# Nanobody substitutions against a Sphingomonadaceae toxin

The target, a toxin from Sphingomonadaceae: MSGYRLSKAAADDLARIAEYTVETFGPAQALAYRDSLISTFEFLAENPRAARLRNELTPPVRMHPHKPHLIIYSVEDDAILIVRIRHGREDWISEASDE

The starting nanobody, numbered sequentially along its chain: QVQLVESGGGLVQAGGSLRLSCAASRRSIILFPVAWFRQAPGKEREFVAKISSDGSSTTYGDSVKGRFTISRDNAEYLVYLQMDSLKPEDTAVYYCAASPLLGVTTSSDGYVYWGQGTQVTVSS

Predicted structure:
């Protein structure tokens, strides 16, 4: 039983990552990477404060790196919500500066 | 964006068989669990069957167990629902659905991508 949920945007991000990894590295490596991402989601669900809260962002979120991706999540009651899965910190910085 | 398209629906006599297909627009479908749901007029959407991404685990709704078989061909990016011993109460629009999550569920709320549906009509 997992204590995490994905937003629609995060589910779309995960689907995009799956497409890229299958096309680029083939199905075996794509499955391995997907499983590693899900293990990290489970780790964050069990340790929701593993990453610091970024109060300078609107809304405030937490960020945890995973290989070339950045997992963006929030803590909601007794679970976490995976908000986005972005490639590298540069994508996150560009989005944050839009404010 | 994964898009799903169902095919194979139609009119069949009770006791007959149909095979539904679900085709995905993206090869990434091989990483996703897939399910079939159905909805008859005036009824709630009902879970029919689900299959894990590698095809090793399947689950069926009680009303179809023993008559329907879900399978997938990851080389062709297809998921199938073989429907045997069809009954008039199987009449419904059938939808395939997919989720990027490993946690396979029987609730429609757990699925993110949906097809438009294909009509199955079983006459007596």
């Amino acid at each position: 039983m997992s204590g995490y949920r994905l937003s629609k945007a995060a589910a779309d991000d995960l689907a995009r990552i799956a497409e890229y990894t299958v096309e680029t590295f083939g199905p075996a490596q794509a499955l391995a990477y997907r499983d590693s991402l899900i293990s990290t989601f489970e780790f964050l669900a069990e340790n929701p404060r593993a990453a610091r809260l970024r109060n300078e962002l609107t809304p405030p979120v937490r960020m945890h790196p995973h290989k070339p991706h950045l997992i963006i999540y929030s803590v909601e009651d007794d679970a976490i919500l995976i908000v986005r899965i972005r490639h590298g910190r540069e994508d996150w910085i560009s989005e944050a500066s839009d404010e | 964006q994964v898009q799903l398209v169902e095919s194979g629906g139609g009119l069949v006599q009770a006791g007959g068989s149909l095979r539904l297909s679900c085709a995905a627009s993206r090869r990434s479908i091989i990483l996703f669990p897939v399910a079939w749901f159905r909805q008859a007029p005036g009824k709630e959407r009902e879970f029919v069957a689900k299959i894990s991404s590698d095809g090793s685990s399947t689950t069926y709704g009680d009303s179809v167990k023993g008559r329907f078989t879900i399978s997938r061909d990851n080389a062709e990016y297809l998921v199938y629902l073989q429907m045997d011993s069809l009954k008039p109460e199987d009449t419904a629009v059938y939808y395939c659905a997919a989720s990027p999550l490993l946690g396979v569920t029987t609730s429609s709320d757990g699925y993110v991508y949906w097809g438009q549906g294909t009509q199955v009509t079983v006459s007596s």

All structures and binding outcomes here are computational predictions, not measurements.

## Contacts across the three binding loops

If Leu31 to Phe goes into the binder's CDR1, is the predicted complex more or less stable?

Less stable. In the working design, for now the starting sequence, this leucine nestles against target Ala18, Val22, Ala30 and Leu31, and its backbone hydrogen-bonds to Arg34. The mutant cannot be placed reliably, perhaps because a rigid ring is too bulky here.

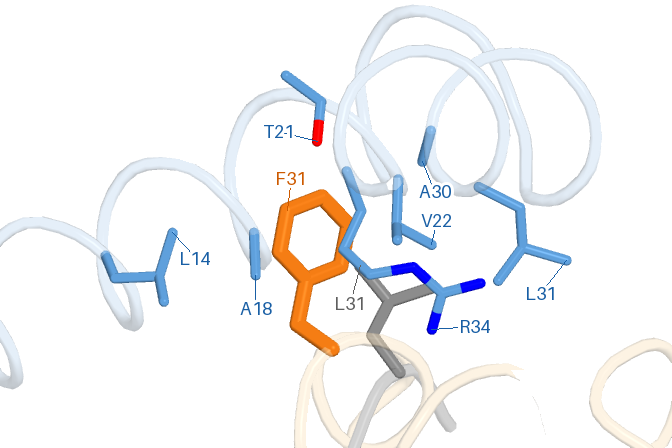
Binder Leu31 to Phe near target Ala18, Val22, Leu31 and Arg34, with the old side chain gray, the new one orange and target residues blue. Here and below, any dashes link polar atoms that lie close in one sampled model; some don't hold up in repeat predictions, and the text doesn't count them.

Does Pro100 to Val, in CDR3, reduce the binder's predicted affinity?

No, it leaves it about as it is. Proline rests on target Ala11 and Leu14. Valine, similarly compact and nonpolar, keeps both contacts and adds Ala15 to no clear benefit, so the working design retains proline.

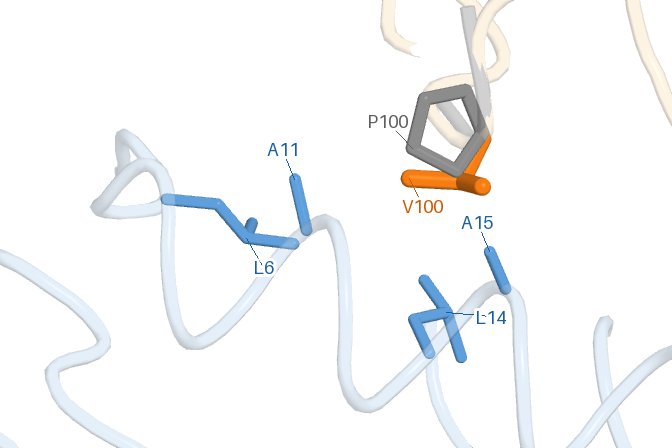
Binder Pro100 to Val beside target Ala11, Leu14 and Ala15.

Do Arg27 to Lys and Ser28 to Thr, together in CDR1, raise, lower or preserve predicted binding?

They lower it. Binder Arg27 forms a salt bridge with target Glu23, Ser28 lies against Ala18 and Glu19, and both backbones hydrogen-bond to Glu19. Lysine keeps the charge and threonine the hydroxyl, yet the mutant has no dependable binding geometry. Neither substitution can be singled out.

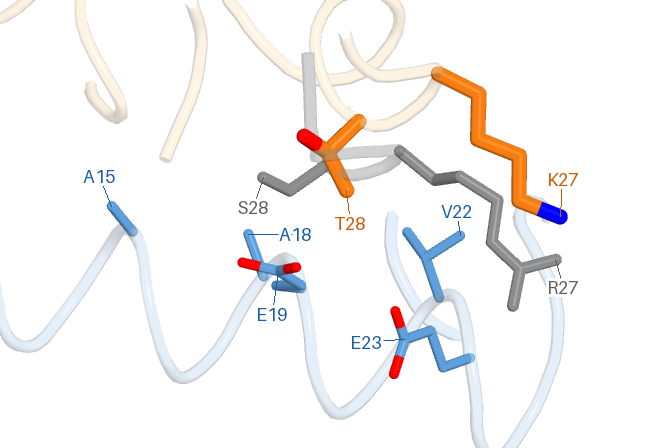
Binder Arg27 to Lys and Ser28 to Thr near target Ala18, Glu19 and Glu23.

Suppose a mutant with Arg27 to Asn and Phe32 to Met is called a better binder than the working design. Does the prediction agree?

It disagrees; they are about equal. Asn27 gives up the salt bridge to target Glu23 and leans on Glu19 and Val22. Phe32 covers target Ala15 and Ala18, whereas methionine reaches only Ala15. A new salt bridge from binder Arg26 to Glu19 may offset these losses. The pair is not kept.

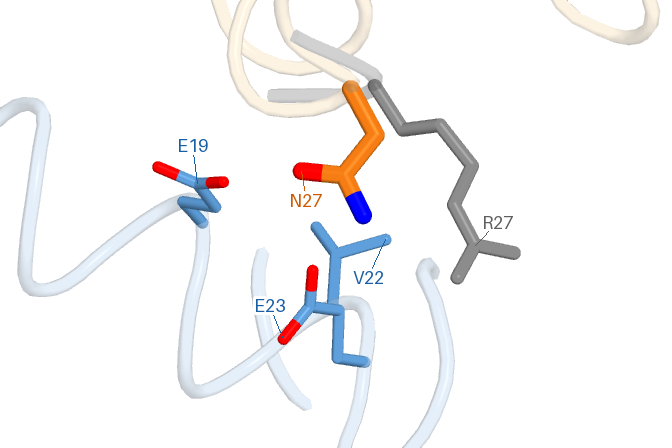
Binder Arg27 to Asn near target Glu19, Val22 and Glu23.

What is the predicted binding verdict on Ser53 to Gly, in CDR2?

Unfavorable: weaker binding. The serine hydrogen-bonds to target Arg34, and the mutant's position on the target is uncertain. Glycine has no hydroxyl and makes a backbone more flexible, and either could account for the loss.

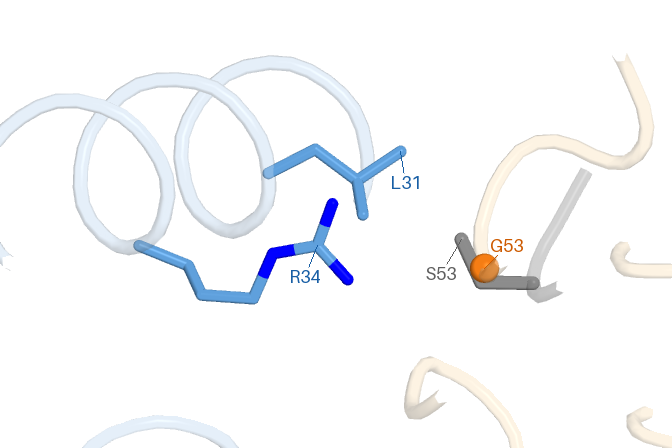
Binder Ser53 to Gly near target Leu31 and Arg34.

Is it true that Ser28 to Thr with Pro100 to Asp leaves predicted binding unaffected?

No, binding is expected to drop sharply, and no reliable pose emerges. Aspartate brings a charge to where proline meets the nonpolar target residues Ala11 and Leu14, which is plausibly costly. However, threonine also adds a methyl group where serine meets Ala18 and Glu19, so the cause is unresolved.

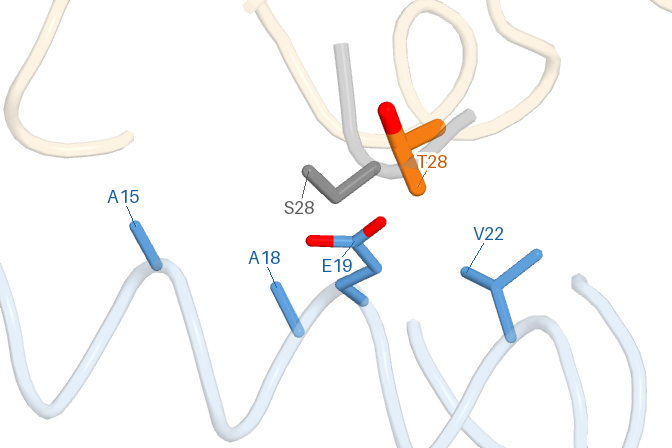
Binder Ser28 to Thr near target Ala15, Ala18 and Glu19.

## CDR1 along the target helix from Ala15 to Glu23

With Arg27 to Tyr in the binder, is the modelled complex more or less stable?

Less stable. Tyrosine cannot reproduce arginine's salt bridge to target Glu23, and the mutant's placement is unclear. Since the Asn27 mutant tolerates losing that bridge, the ring's bulk or the lack of a compensating contact may matter too.

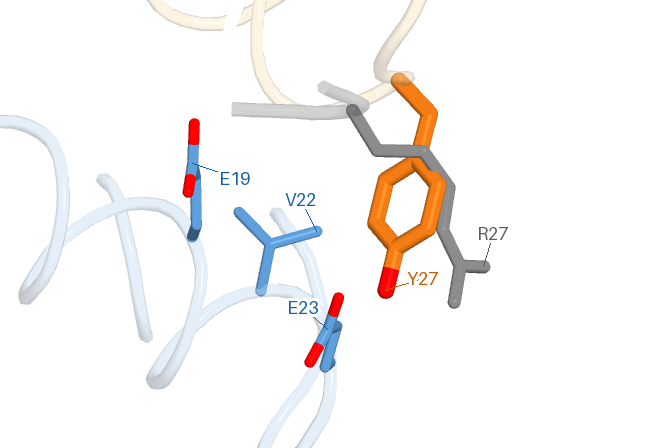
Binder Arg27 to Tyr near target Glu19, Val22 and Glu23.

Does Phe32 to Leu reduce predicted affinity for the target?

Yes, greatly, and the mutant has no trustworthy pose. Phenylalanine lies over target Ala15 and Ala18, whose small side chains leave room for a broad ring. Flexible methionine is tolerated alongside Asn27, so the trouble may be leucine's shorter, branched shape more than the loss of aromaticity.

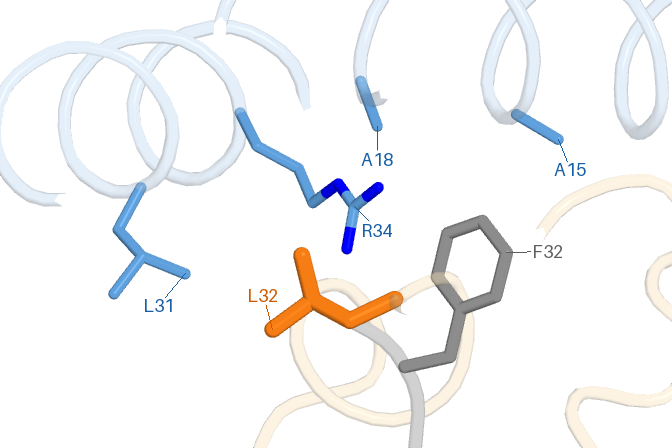
Binder Phe32 to Leu near target Ala15 and Ala18.

Does combining Arg26 to Phe with Arg27 to Tyr raise, lower or preserve computed binding?

It lowers it. Binder Arg26 only grazes target Glu19, while Arg27 pairs with Glu23. The mutant, whose contacts cannot be established, lacks both positive charges beside this acidic patch. Tyr27 alone already fares worse, so the effect of Phe26 is unclear.

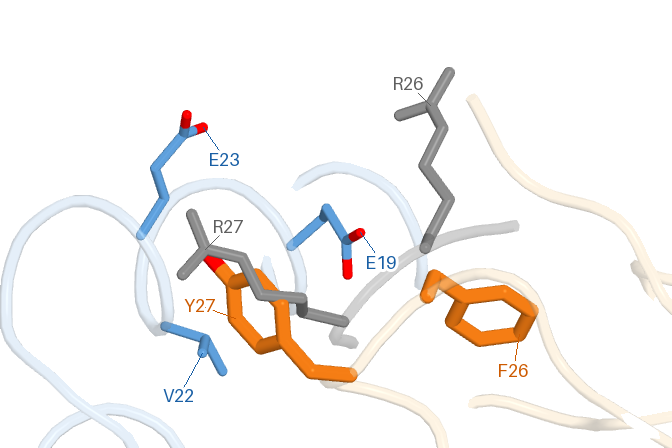
Binder Arg26 to Phe and Arg27 to Tyr near target Glu19 and Glu23.

Would the prediction agree that Arg27 to Asn plus Tyr113 to Asn makes a better binder than the working design?

No; the mutant is predicted to bind worse and finds no convincing fit. In CDR3, Tyr113 hydrogen-bonds to target Asp12 and the Ala11 backbone, and rests on Ala15. Asn27 is tolerated alongside Met32, which casts suspicion on losing the ring at 113, though neither substitution is tested alone.

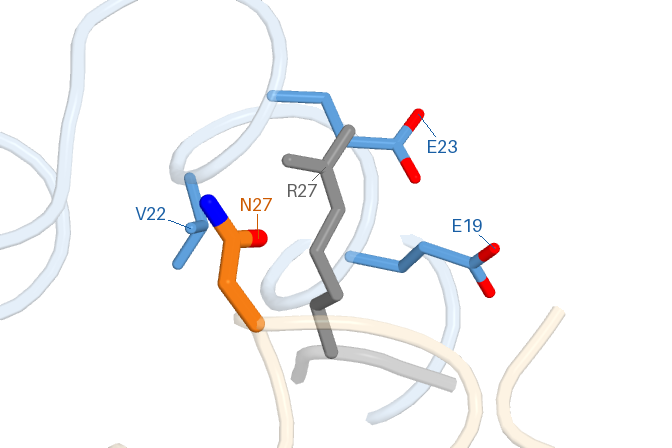
Binder Arg27 to Asn near target Glu19, Val22 and Glu23.

## CDR3 around target Ala11

What is the predicted verdict on Ile30 to Gln combined with Pro100 to Ser?

Indifferent: no real change, and the pair is not adopted. Binder Ile30 contacts target Val22 and Pro27, whereas glutamine only brushes Pro27. Ser100 hydrogen-bonds to the target's Ala11 backbone and touches Leu14 and Ala15.

Elsewhere, binder Arg27 loses its bridge to Glu23 and Tyr113 its bond to Asp12, while Ser28 shifts from Ala18 to Val22. New hydrogen bonds from binder Val2 to Glu19 and from Arg27 to the Val22 backbone may help balance the losses.

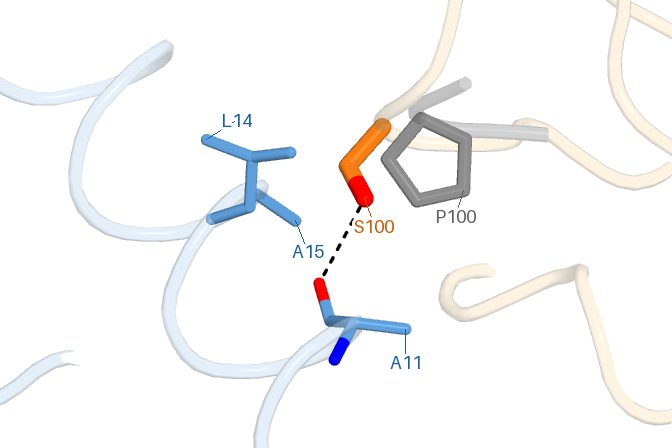
Binder Pro100 to Ser beside target Ala11, Leu14 and Ala15.

Is it true that Val112 to Asp with Tyr113 to Phe leaves computed binding unaffected?

No, binding is predicted to rise, and this mutant becomes the working design. Binder Val112 touches target Lys8 and Ala11, while aspartate keeps only Ala11. Phe113 stays on Ala15 but lacks tyrosine's hydrogen bonds to Ala11 and Asp12.

These local losses do not explain the gain. A new salt bridge from binder Arg26 to target Glu19 may contribute, and neither substitution can claim the credit alone.

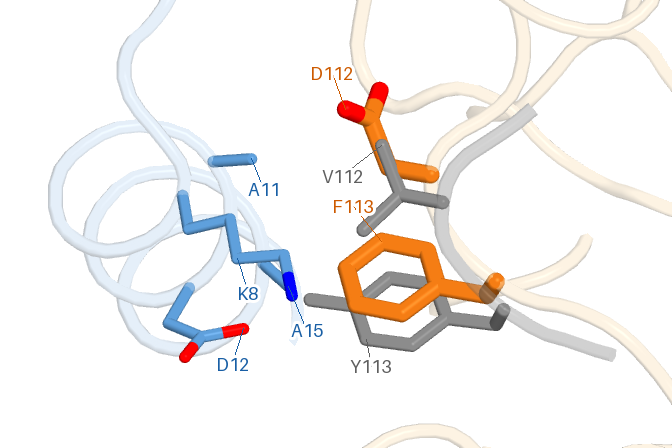
Binder Val112 to Asp and Tyr113 to Phe near target Lys8, Ala11, Asp12 and Ala15.

If Pro100 to Ile and Phe113 to Tyr enter this working design, is the predicted complex more or less stable?

Less stable, with no well-defined pose. Binder Pro100 sits on target Ala11 and Leu14, and Phe113 on Ala15. Isoleucine is larger than the tolerated valine and serine and may crowd the site, but restoring the hydroxyl at 113 could also be responsible.

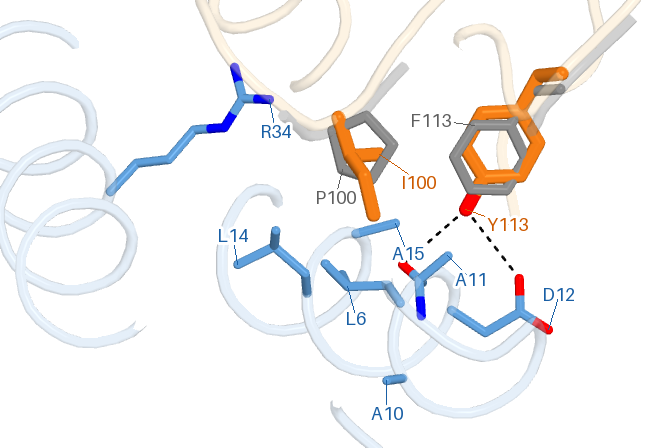
Binder Pro100 to Ile and Phe113 to Tyr near target Ala11, Asp12, Leu14 and Ala15.

## The surface around target Arg34 and Ile38

Do Leu31 to Ile and Leu102 to Phe together reduce the binder's predicted affinity?

Yes, they reduce it. Binder Ile31 keeps leucine's contacts and adds target Pro27. In CDR3, Leu102 lies against target Arg34 and Ile38, but phenylalanine retains only Arg34. Binder Arg26 also loses its bridge to Glu19, although the Arg27 and Ser28 backbones gain hydrogen bonds to that residue. The lost contacts may outweigh the new ones, but the two substitutions cannot be separated.

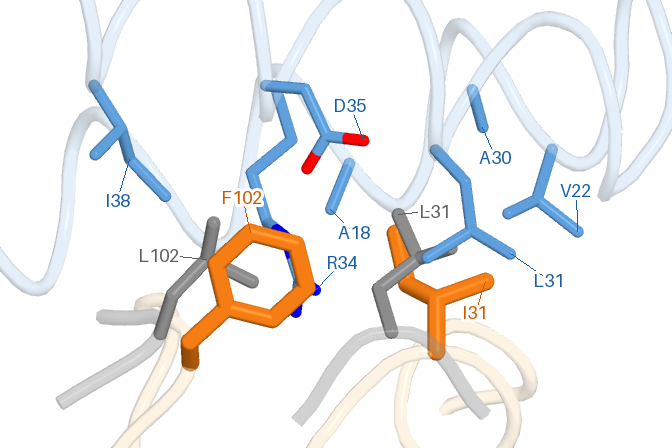
Binder Leu31 to Ile and Leu102 to Phe near target Val22, Leu31, Arg34 and Ile38.

Does Arg27 to Asp with Leu102 to Trp raise, lower or preserve modelled binding?

It lowers it severely, leaving no credible placement. Binder Arg27 now rests on target Val22, and aspartate there could be repelled by nearby Glu19 and Glu23. Tryptophan may also be too large for leucine's place against Arg34 and Ile38. Either or both could be at fault.

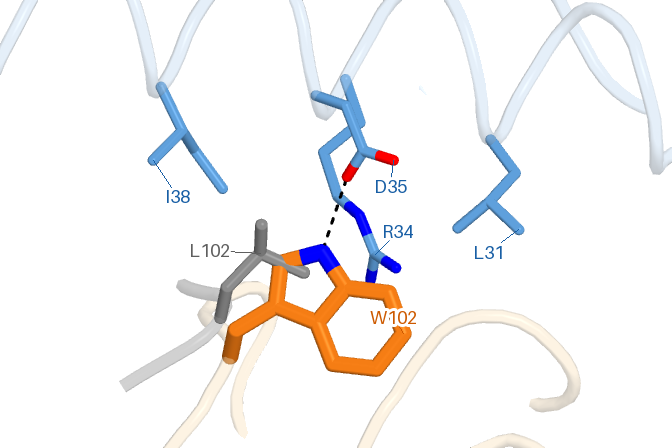
Binder Leu102 to Trp near target Arg34, Asp35 and Ile38.

Suppose the Leu102 to Pro mutant is called a better binder than the working design. Does the prediction agree?

It agrees; predicted binding is much stronger, and the substitution is kept. Proline preserves leucine's contacts with target Arg34 and Ile38, while neighboring binder Leu101 trades target Phe41 for Leu14. So modest a change in contacts hardly explains the gain. Proline's compact ring may hold CDR3 in a shape that suits this surface.

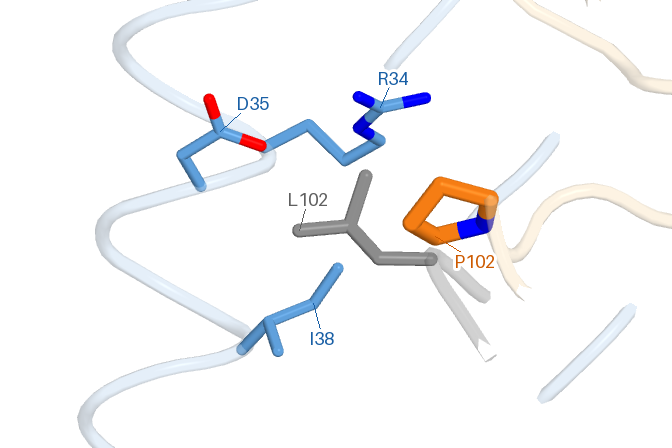
Binder Leu102 to Pro near target Arg34, Asp35 and Ile38.

## What the target wants from a binder

The best design carries Leu102 to Pro, Val112 to Asp and Tyr113 to Phe. It is predicted to bind far better than the start, with moderate confidence in the modelled interface.

Its sequence: QVQLVESGGGLVQAGGSLRLSCAASRRSIILFPVAWFRQAPGKEREFVAKISSDGSSTTYGDSVKGRFTISRDNAEYLVYLQMDSLKPEDTAVYYCAASPLPGVTTSSDGYDFWGQGTQVTVSS

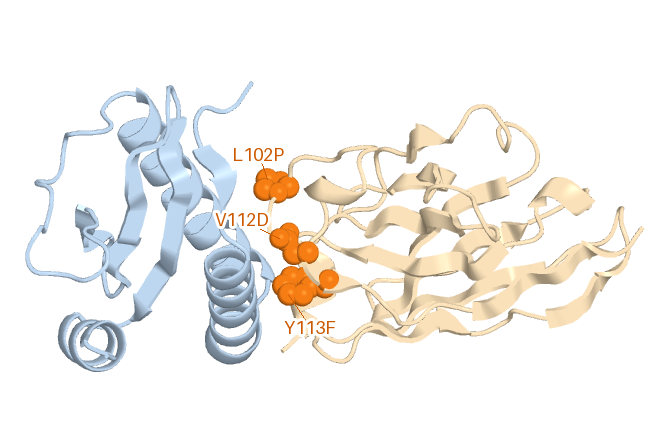
The final complex, with the target pale blue, the binder pale orange and side chains that differ from the start as orange spheres.

The predictions favor well-fitted nonpolar side chains against the target's helices. In CDR1, that means leucine at 31, among target Ala18, Val22, Ala30 and Leu31, and phenylalanine at 32, over Ala15 and Ala18. In CDR3, they favor a compact residue at 100 against target Ala11 and Leu14, with Leu101 reaching Leu6, Leu14 and Ile38. Proline at 102, against Arg34 and Ile38, is the one substitution shown to help by itself. Asp112 and Phe113, on target Ala11 and Ala15, are supported only as a pair.

Among polar positions, the predictions favor keeping binder Ser53, which starts out bonded to target Arg34, and Arg26 and Arg27 beside Glu19 and Glu23, although the individual salt bridges come and go.

They argue against Phe31, Leu32, Gly53 and Tyr27 in the binder, each unfavorable alone. Large aromatics at 102, aspartate at 27 or 100, isoleucine at 100, threonine at 28 and asparagine at 113 also look risky, but that evidence comes only from paired substitutions.